# Reading a minibinder interface on peptidase M4

A lone tyrosine stands out on the surface we are about to explore. It is the only aromatic residue in a site rich in leucine and valine and dotted with acidic side chains. Our target is peptidase M4 from Gammaproteobacteria, possibly just one domain of it, and our binder is a small helical protein of 65 residues.

Here is the target: MAHESEKDLSSQVLDWVAQGRVLPLDSLLQRYQGRLDGRLLDLEVEQEGDRIIYELEILRQNGQVIEIKLDAATGEWLTDEGH

And here is the starting binder: SINRKKVEEFLDNLPESAGIFIDYVRELLKKGDEESLRKIAMLLIPPGGNIPKYRKAIEEALSPN

Predicted starting complex, target first:
């Protein structure tokens, strides 16, 4: 069990939104609508320490694939936090 | 199993800002990827909605019975 860190956190997000612990992803999509152009390829929720991360993988119109990380609690656009 | 009617109702209620998810959800529906559909549906809960009721609706739409 080399990678036991991956856990399906999506079912917990509903509770966390209700508790005010994280922001609904929809509100972040509204905040960043002009920067999220393209086609969504993948969406994940990750936990990095105490931080909950929404990860989006987007195919831009120019053919580039980008990975976007958003801090679920603050809505902050994270680019390359690592860890 | 997937309740396609309820999934399409979910897509019809997405705000314009979530439009990038429409094609993604439709691709998952074509693949019959119930696990991924459950994940995305739970992540796109509208703000201010009735969370317990919405969770129950998702589970009914995406459970085997």
């Amino acid at each position: 069990m080399a990678h036991e860190s991956e856990k399906d956190l999506s079912s917990q997000v509903l509770d966390w939104v209700a508790q005010g612990r994280v922001l609904p992803l929809d509100s972040l999509l509204q905040r960043y609508q002009g920067r999220l152009d393209g086609r969504l390829l993948d969406l994940e929720v990750e936990q990095e320490g105490d931080r909950i991360i929404y990860e989006l993988e987007i195919l831009r119109q120019n053919g580039q694939v980008i990975e976007i990380k958003l801090d679920a609690a603050t809505g902050e656009w994270l680019t390359d936090e690592g860890h | 199993s997937i309740n396609r009617k309820k999934v399409e109702e979910f897509l019809d209620n997405l705000p314009e800002s979530a439009g990038i998810f429409i094609d993604y959800v439709r691709e998952l529906l074509k693949k019959g990827d119930e696990e991924s559909l459950r994940k995305i549906a739970m992540l796109l809960i509208p703000p201010g909605g009735n969370i317990p009721k919405y969770r129950k609706a998702i589970e009914e739409a995406l459970s085997p019975n």

Every structure and binding effect here is a computed estimate, presumably reasonable, but never measured.

At the start, the binder's second and third helices lay hydrophobic side chains against the target, with salt bridges nearby. We compare each variant with the baseline, meaning the best design so far.

## 1. P47H

Here is the call for P47H: predicted binding is down. The binder's Pro47, at the end of helix 3, rests against target Pro24 and Asp26. With histidine, the binder has no reliable placement, so we cannot read a cause from new contacts. We keep proline.

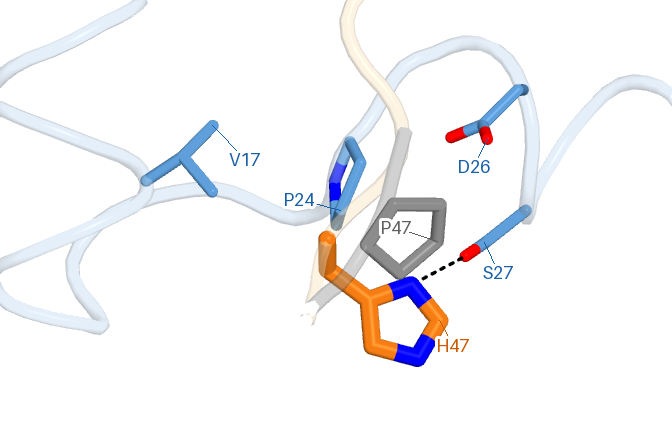
P47H, with the old side chain in gray, the new one in orange, and target Val17, Pro24, Asp26 and Ser27 in blue. Each close-up shows one of several predicted models, with close polar atoms joined by dashes; a bond that most other predictions lack is treated as absent in the text.

## 2. G49A

With G49A, this binder is predicted to grip the target far better. Neither glycine nor alanine makes a lasting target contact from this loop, so contacts do not explain the gain. Alanine allows fewer backbone shapes and may steady the loop. This variant becomes our baseline.

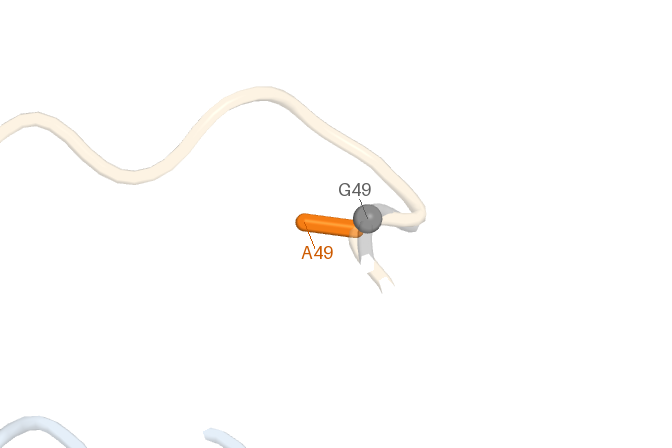
G49A, with no target residue near enough to be drawn.

## 3. E16W and A18S

Once E16W and A18S are in place, the binder is expected to hold the target more loosely. In this binder loop, Glu16 grazes target Gln33, while tryptophan only brushes target Asp26. Serine gives up Ala18's faint touch on target Asp26 and Leu29, and binder Ser17 loses Leu29 as well. We cannot divide the blame, and we keep neither substitution.

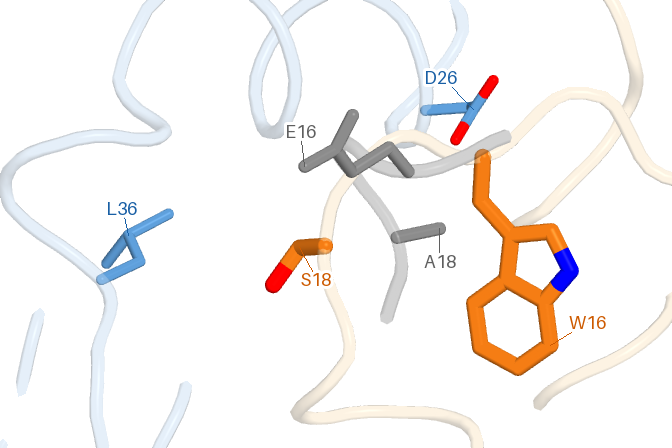
E16W and A18S near target Asp26 and Leu36, with the old binder laid onto the new pose.

## 4. R55S

What R55S does, basically, is cut predicted binding sharply. From helix 4, binder Arg55 hydrogen-bonds to target Ser11, leans on Leu14 and forms a salt bridge with Asp15. Serine just skims Leu14, and the binder's polar links to target Asp42 and Glu44 also disappear. In this pose, arginine's reach and charge seem to matter, and it stays.

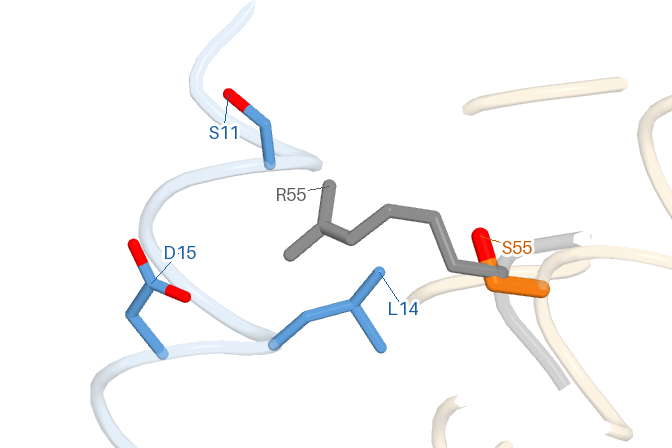
R55S beside target Ser11, Leu14 and Asp15.

## 5. L43Q

According to the prediction, L43Q makes the binder much worse at holding the target. The binder's Leu43, in helix 3, nestles among target Ser10, Val13, Val45 and the target's own Leu43. The glutamine variant finds no dependable pose, plausibly because burying an amide in such a greasy spot is costly. The baseline stands.

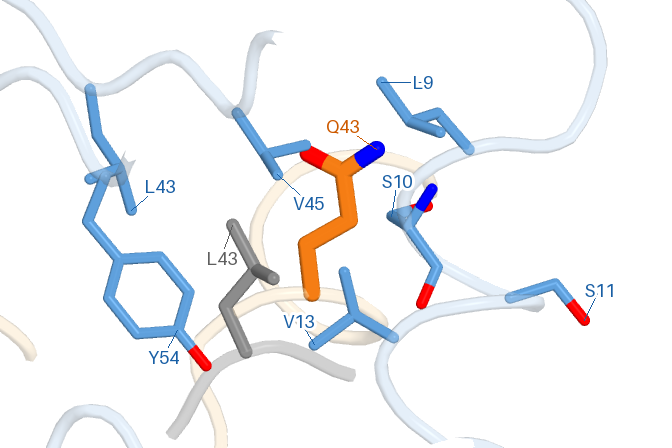
L43Q laid onto the earlier pose, among target residues including Ser10, Val13, Leu43 and Val45.

## 6. K39L

For K39L, the call is that predicted binding is far down. Binder Lys39, also in helix 3, touches target Ser10, hydrogen-bonds to the backbone of target Leu43 and pairs with Glu44. Leucine offers neither a charge nor a side-chain donor, which may be why the modelled complex becomes uncertain. We keep lysine.

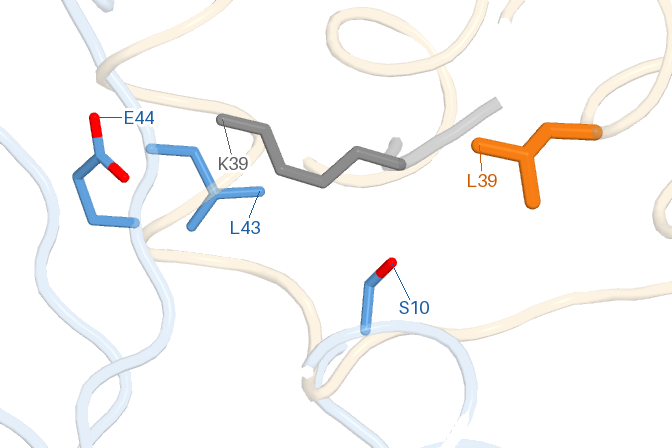
K39L laid onto the earlier pose, with target Ser10, Leu43 and Glu44.

## 7. L43M and R55Y

With L43M and R55Y, the binder's modelled grip is much weaker. Methionine keeps the leucine's partners and adds the target's Tyr54, while binder Phe21 gains target Leu25. The new tyrosine at 55 still covers target Leu14 but loses the hydrogen bond to Ser11 and the salt bridge with Asp15. That echoes R55S, although methionine could share the blame. Neither substitution goes forward.

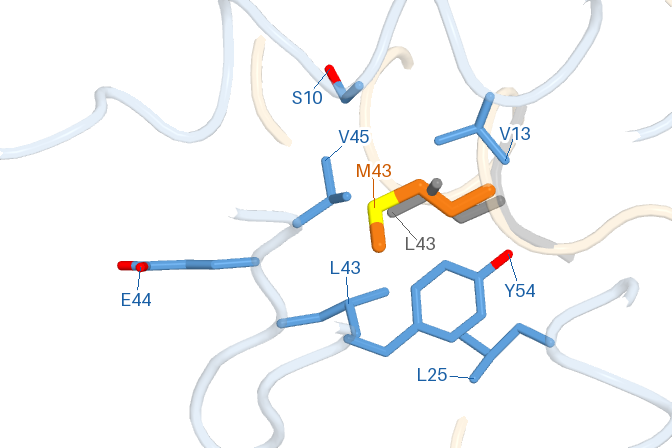
L43M among target residues including Ser10, Val13, Leu43, Val45 and Tyr54.

## 8. S17Q

Once S17Q is made, the binder is predicted to bind about as before. The binder's loop residue Ser17 lies against target Leu29 and Gln30. Glutamine keeps these and reaches Asp26 with a hydrogen bond, while binder Ile45 loses target Val17. Gain and loss may cancel, or an exposed hydrogen bond may simply be worth little. Serine stays.

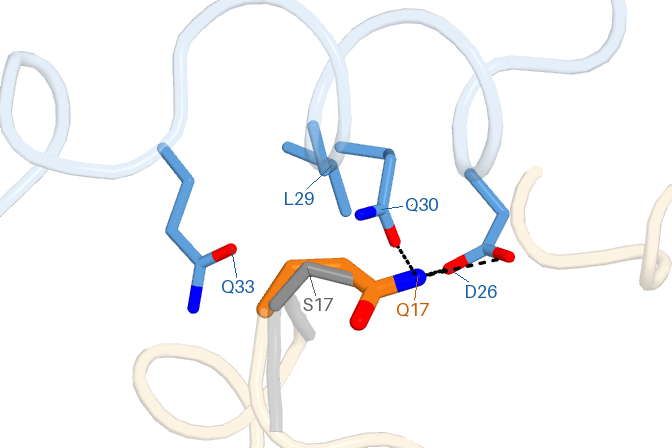
S17Q with target Asp26, Leu29, Gln30 and Gln33.

## 9. F21H

By the prediction, F21H leaves the binder far less able to hold the target. Binder Phe21 projects from helix 2 into target Leu29, Leu40 and Leu43. With histidine, no trustworthy arrangement emerges. A smaller, more polar ring is probably a poor match for this leucine cluster, and we retain phenylalanine.

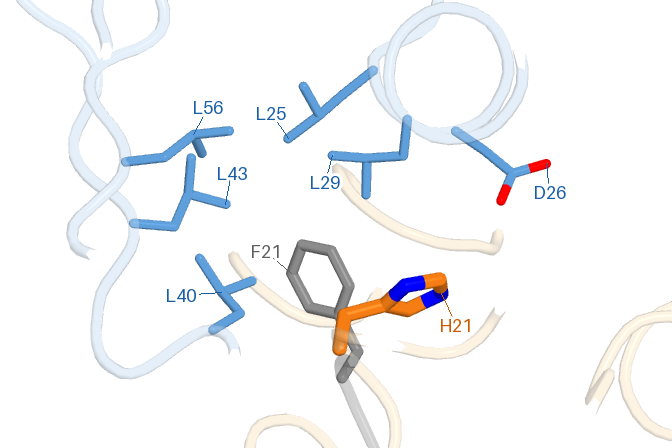
F21H facing target residues including Leu25, Leu29, Leu40 and Leu43.

## 10. Y54S

What Y54S does is greatly reduce computed binding. The binder's Tyr54, in helix 4, lies on target Leu14, whereas serine makes no persistent contact. The large ring may shield that leucine, and it may also support the binder's own fold. The baseline is unchanged.

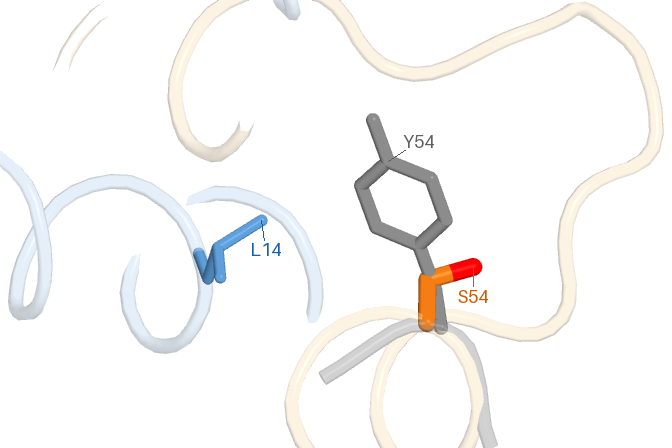
Y54S on the binder, next to target Leu14.

## 11. M42Q

The call for M42Q is a steep fall in predicted binding. Binder Met42, in helix 3, sits against target Ser10 and Ser11. Glutamine is similar in size, yet the variant cannot be placed with any certainty. That points to polarity as the trouble, though the serine contacts alone do not show why. We keep methionine.

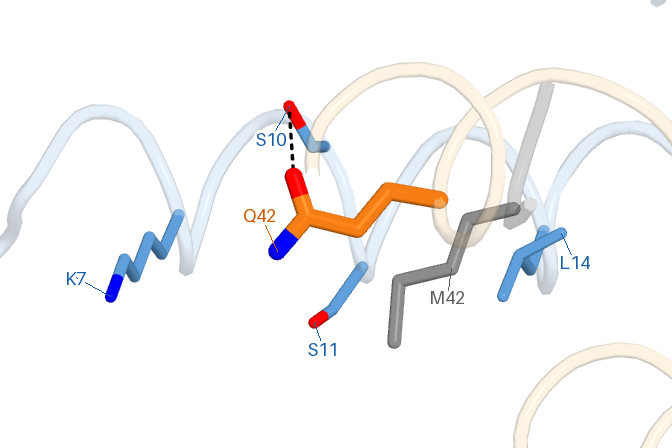
M42Q near target Lys7, Ser10, Ser11 and Leu14.

## 12. P47F

With P47F, this binder is expected to grip the target far better. In the baseline, binder Pro47 only grazes target Asp26. Phenylalanine presses against target Leu25 and Asp26, and its backbone hydrogen-bonds to theirs. Removing proline frees a backbone NH, but histidine does that too, so the hydrophobic ring probably matters. Bear in mind that the histidine variant also lacks Ala49.

Notice that the whole pose shifts. Binder Tyr24 gains target Leu43, Lys39 gains a salt bridge with target Asp42, and Met42 reaches target Leu9. Binder Ser17, Phe21 and Lys39 let go of target Leu29, Leu40 and Ser10, respectively. This is our new baseline.

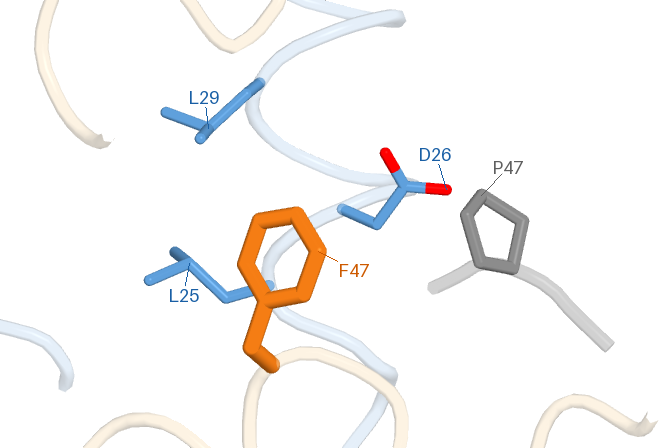
P47F with target Leu25, Asp26 and Leu29, the old binder laid onto the new pose.

## 13. M42Q and I51M

Once M42Q and I51M are introduced, the binder is modelled as binding much more loosely. Binder Met42 now contacts target Leu9 and Val13, and the binder's loop residue Ile51 covers target Pro24 and Asp26. The variant has no convincing pose. M42Q is the natural suspect, given its result alone, but I51M is not cleared. We drop both.

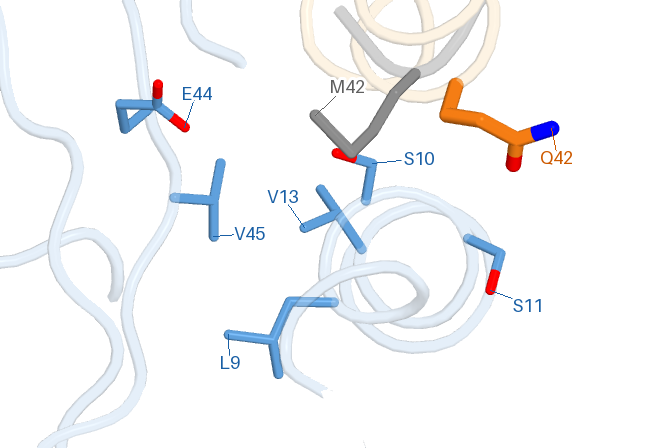
M42Q among target residues including Leu9, Ser10, Val13 and Val45.

## 14. K39R and Y54F

What K39R and Y54F do together is lower predicted binding. Arginine preserves the salt bridges with target Asp42 and Glu44 but loses lysine's hydrogen bond to the backbone of target Leu43. At binder position 54, either ring rests on target Asp26. The lost bond may explain the decline, though the missing tyrosine hydroxyl could contribute. The baseline holds.

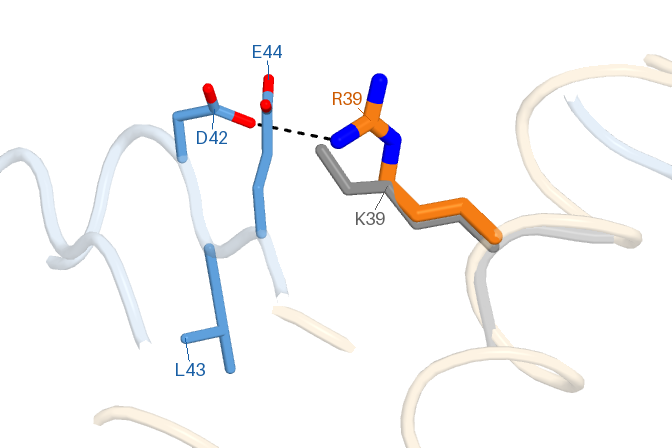
K39R beside target Asp42, Leu43 and Glu44.

## 15. R4K

According to the prediction, R4K makes the binder about as good as before at holding the target. Position 4 is in the binder's first helix, where neither residue keeps in touch with the target. A swap that preserves charge away from the interface presumably has little to disturb. Arginine remains.

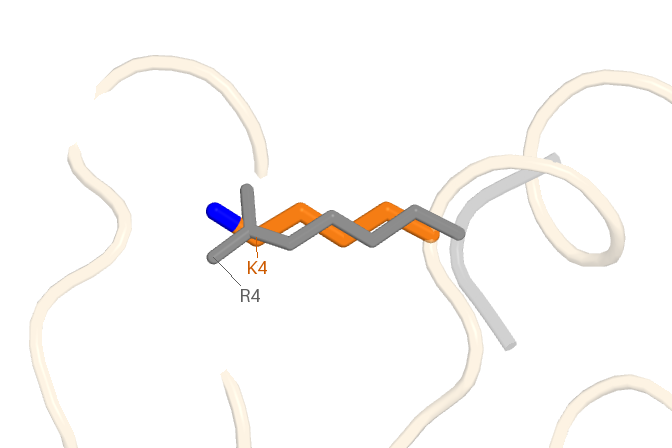
R4K, with no target residue close enough to appear.

## 16. F47M

Here is the call for F47M: computed binding is down. Methionine still meets target Leu25 and Asp26 and adds Leu29, while binder Pro15 picks up target Asp26. The backbone hydrogen bond to Asp26 survives, but the one to Leu25 goes. A flexible chain may fill this spot less well than a rigid ring, even when it reaches further. Phenylalanine stays.

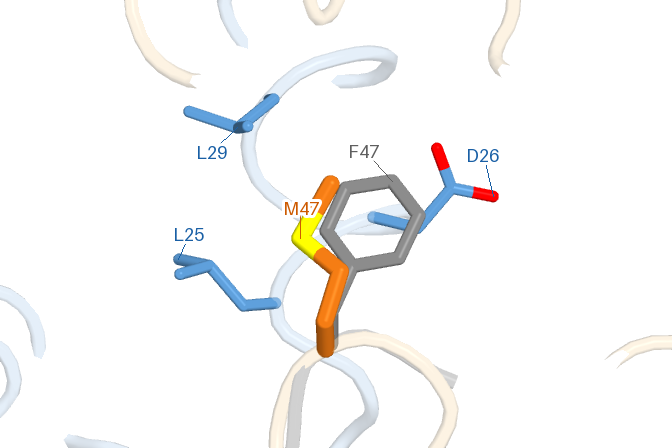
F47M against target Leu25, Asp26 and Leu29.

## 17. Y24F and F47L

With Y24F and F47L, the predicted grip is far worse. At binder position 24, in helix 2, phenylalanine still lies along the target strand from Leu40 to Leu43, but lacks the hydroxyl to bond with Asp42. Leucine at 47 trades target Leu25 for Pro24 and, while still touching Asp26, loses the backbone hydrogen bonds.

Elsewhere, binder Phe21 leaves target Leu43, binder Glu27 loses its salt bridge with target Arg39, and binder Pro46 loses its backbone bond with target Leu25. Either substitution could drive these losses, and neither is kept.

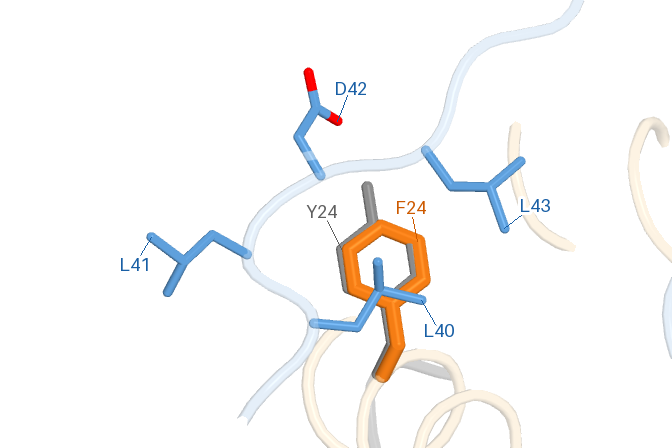
Y24F alongside target Leu40, Leu41, Asp42 and Leu43.

## 18. P46L and R55D

Once P46L and R55D are in place, the binder is predicted to bind more tightly. Binder Pro46, in helix 3, contacts target Val13 and Tyr54. Leucine keeps that packing and the backbone bond with target Leu25, and now also presses on Leu25 and Val45, though the hydrogen bond to target Tyr54 goes.

Nearby, binder Phe47 gains target Leu29 but loses its backbone bond with Leu25, and binder Ala49 settles on target Val17 and Pro24. Binder Phe21 and Ile45 release target Leu43 and Val17, respectively.

And why is losing binder Arg55 tolerable now? Probably because, in the shifted pose, neither arginine nor aspartate there has a steady target partner. Fuller hydrophobic packing at 46 is a plausible source of the gain, but no variant isolates it. Both substitutions enter the baseline.

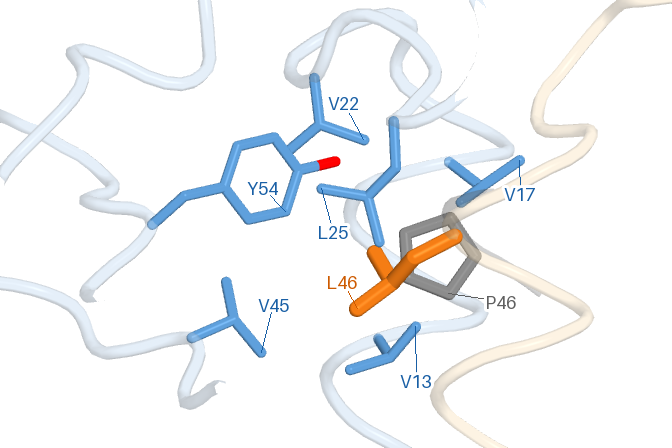
P46L among target Val13, Val17, Val22, Leu25, Val45 and Tyr54.

## 19. F47L and I51M

What F47L and I51M do, basically, is reduce expected binding. Leucine keeps target Leu25 and Asp26 and regains the backbone bond with Leu25, but loses Leu29. Methionine at 51 touches target Pro24 and Asp26, just as isoleucine does. Binder Ile45 gains target Val13, while binder Phe21 loses target Leu25. This fits a preference for phenylalanine at 47, although I51M may contribute. We keep neither.

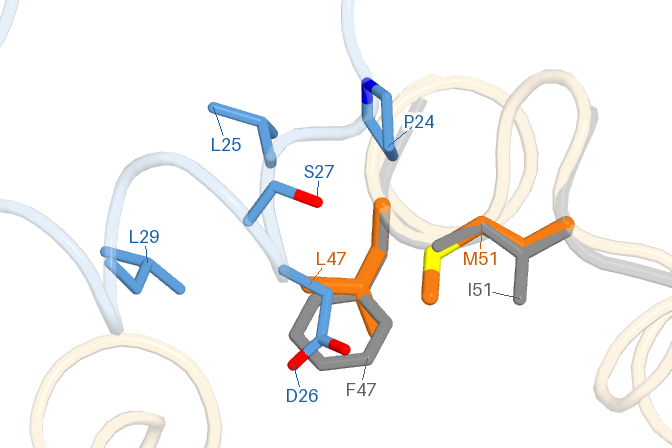
F47L and I51M with target Pro24, Leu25, Asp26, Ser27 and Leu29.

## What this target wants from a binder

The best design is variant 18, which carries G49A, P47F, P46L and R55D. It is predicted to bind far better than the start, and its interface is modelled with confidence.

Here is its sequence: SINRKKVEEFLDNLPESAGIFIDYVRELLKKGDEESLRKIAMLLILFGANIPKYDKAIEEALSPN

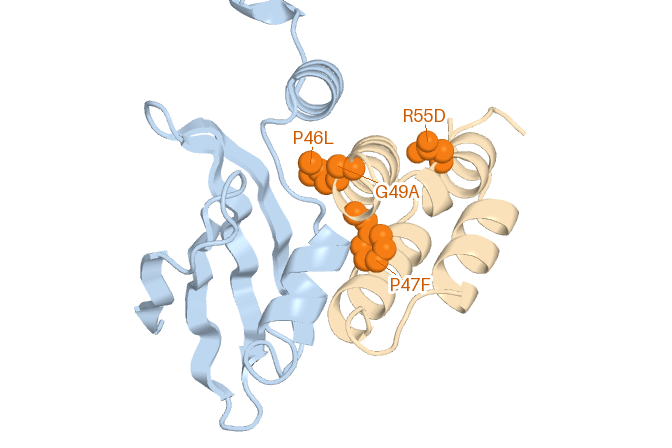
The whole final complex, with the target in pale blue, the binder in pale orange and the side chains that differ from the start as orange spheres.

The predictions favor a hydrophobic center. Binder Phe21 and Phe47 cover target Leu25 and Leu29, while binder Met42, Leu43 and Leu46 spread over the patch around target Val13, Leu43, Val45 and Tyr54. In the following binder loop, alanine is preferred to glycine at 49.

Around that center, they favor well-placed polar groups. Binder Lys39 pairs with target Asp42 and Glu44 and bonds to the backbone between them. Binder Tyr24 and Tyr54 combine packing with hydrogen bonds to target Asp42 and Asp26, respectively, though neither hydroxyl is tested alone.

The predictions argue against polar replacements at binder positions 21, 42 and 43, leucine at 39, serine at 54, and trading away Phe47. Several of those lessons come from the earlier pose, so check what a residue faces before applying them: binder Arg55 appears valuable only while it can reach the target around Asp15.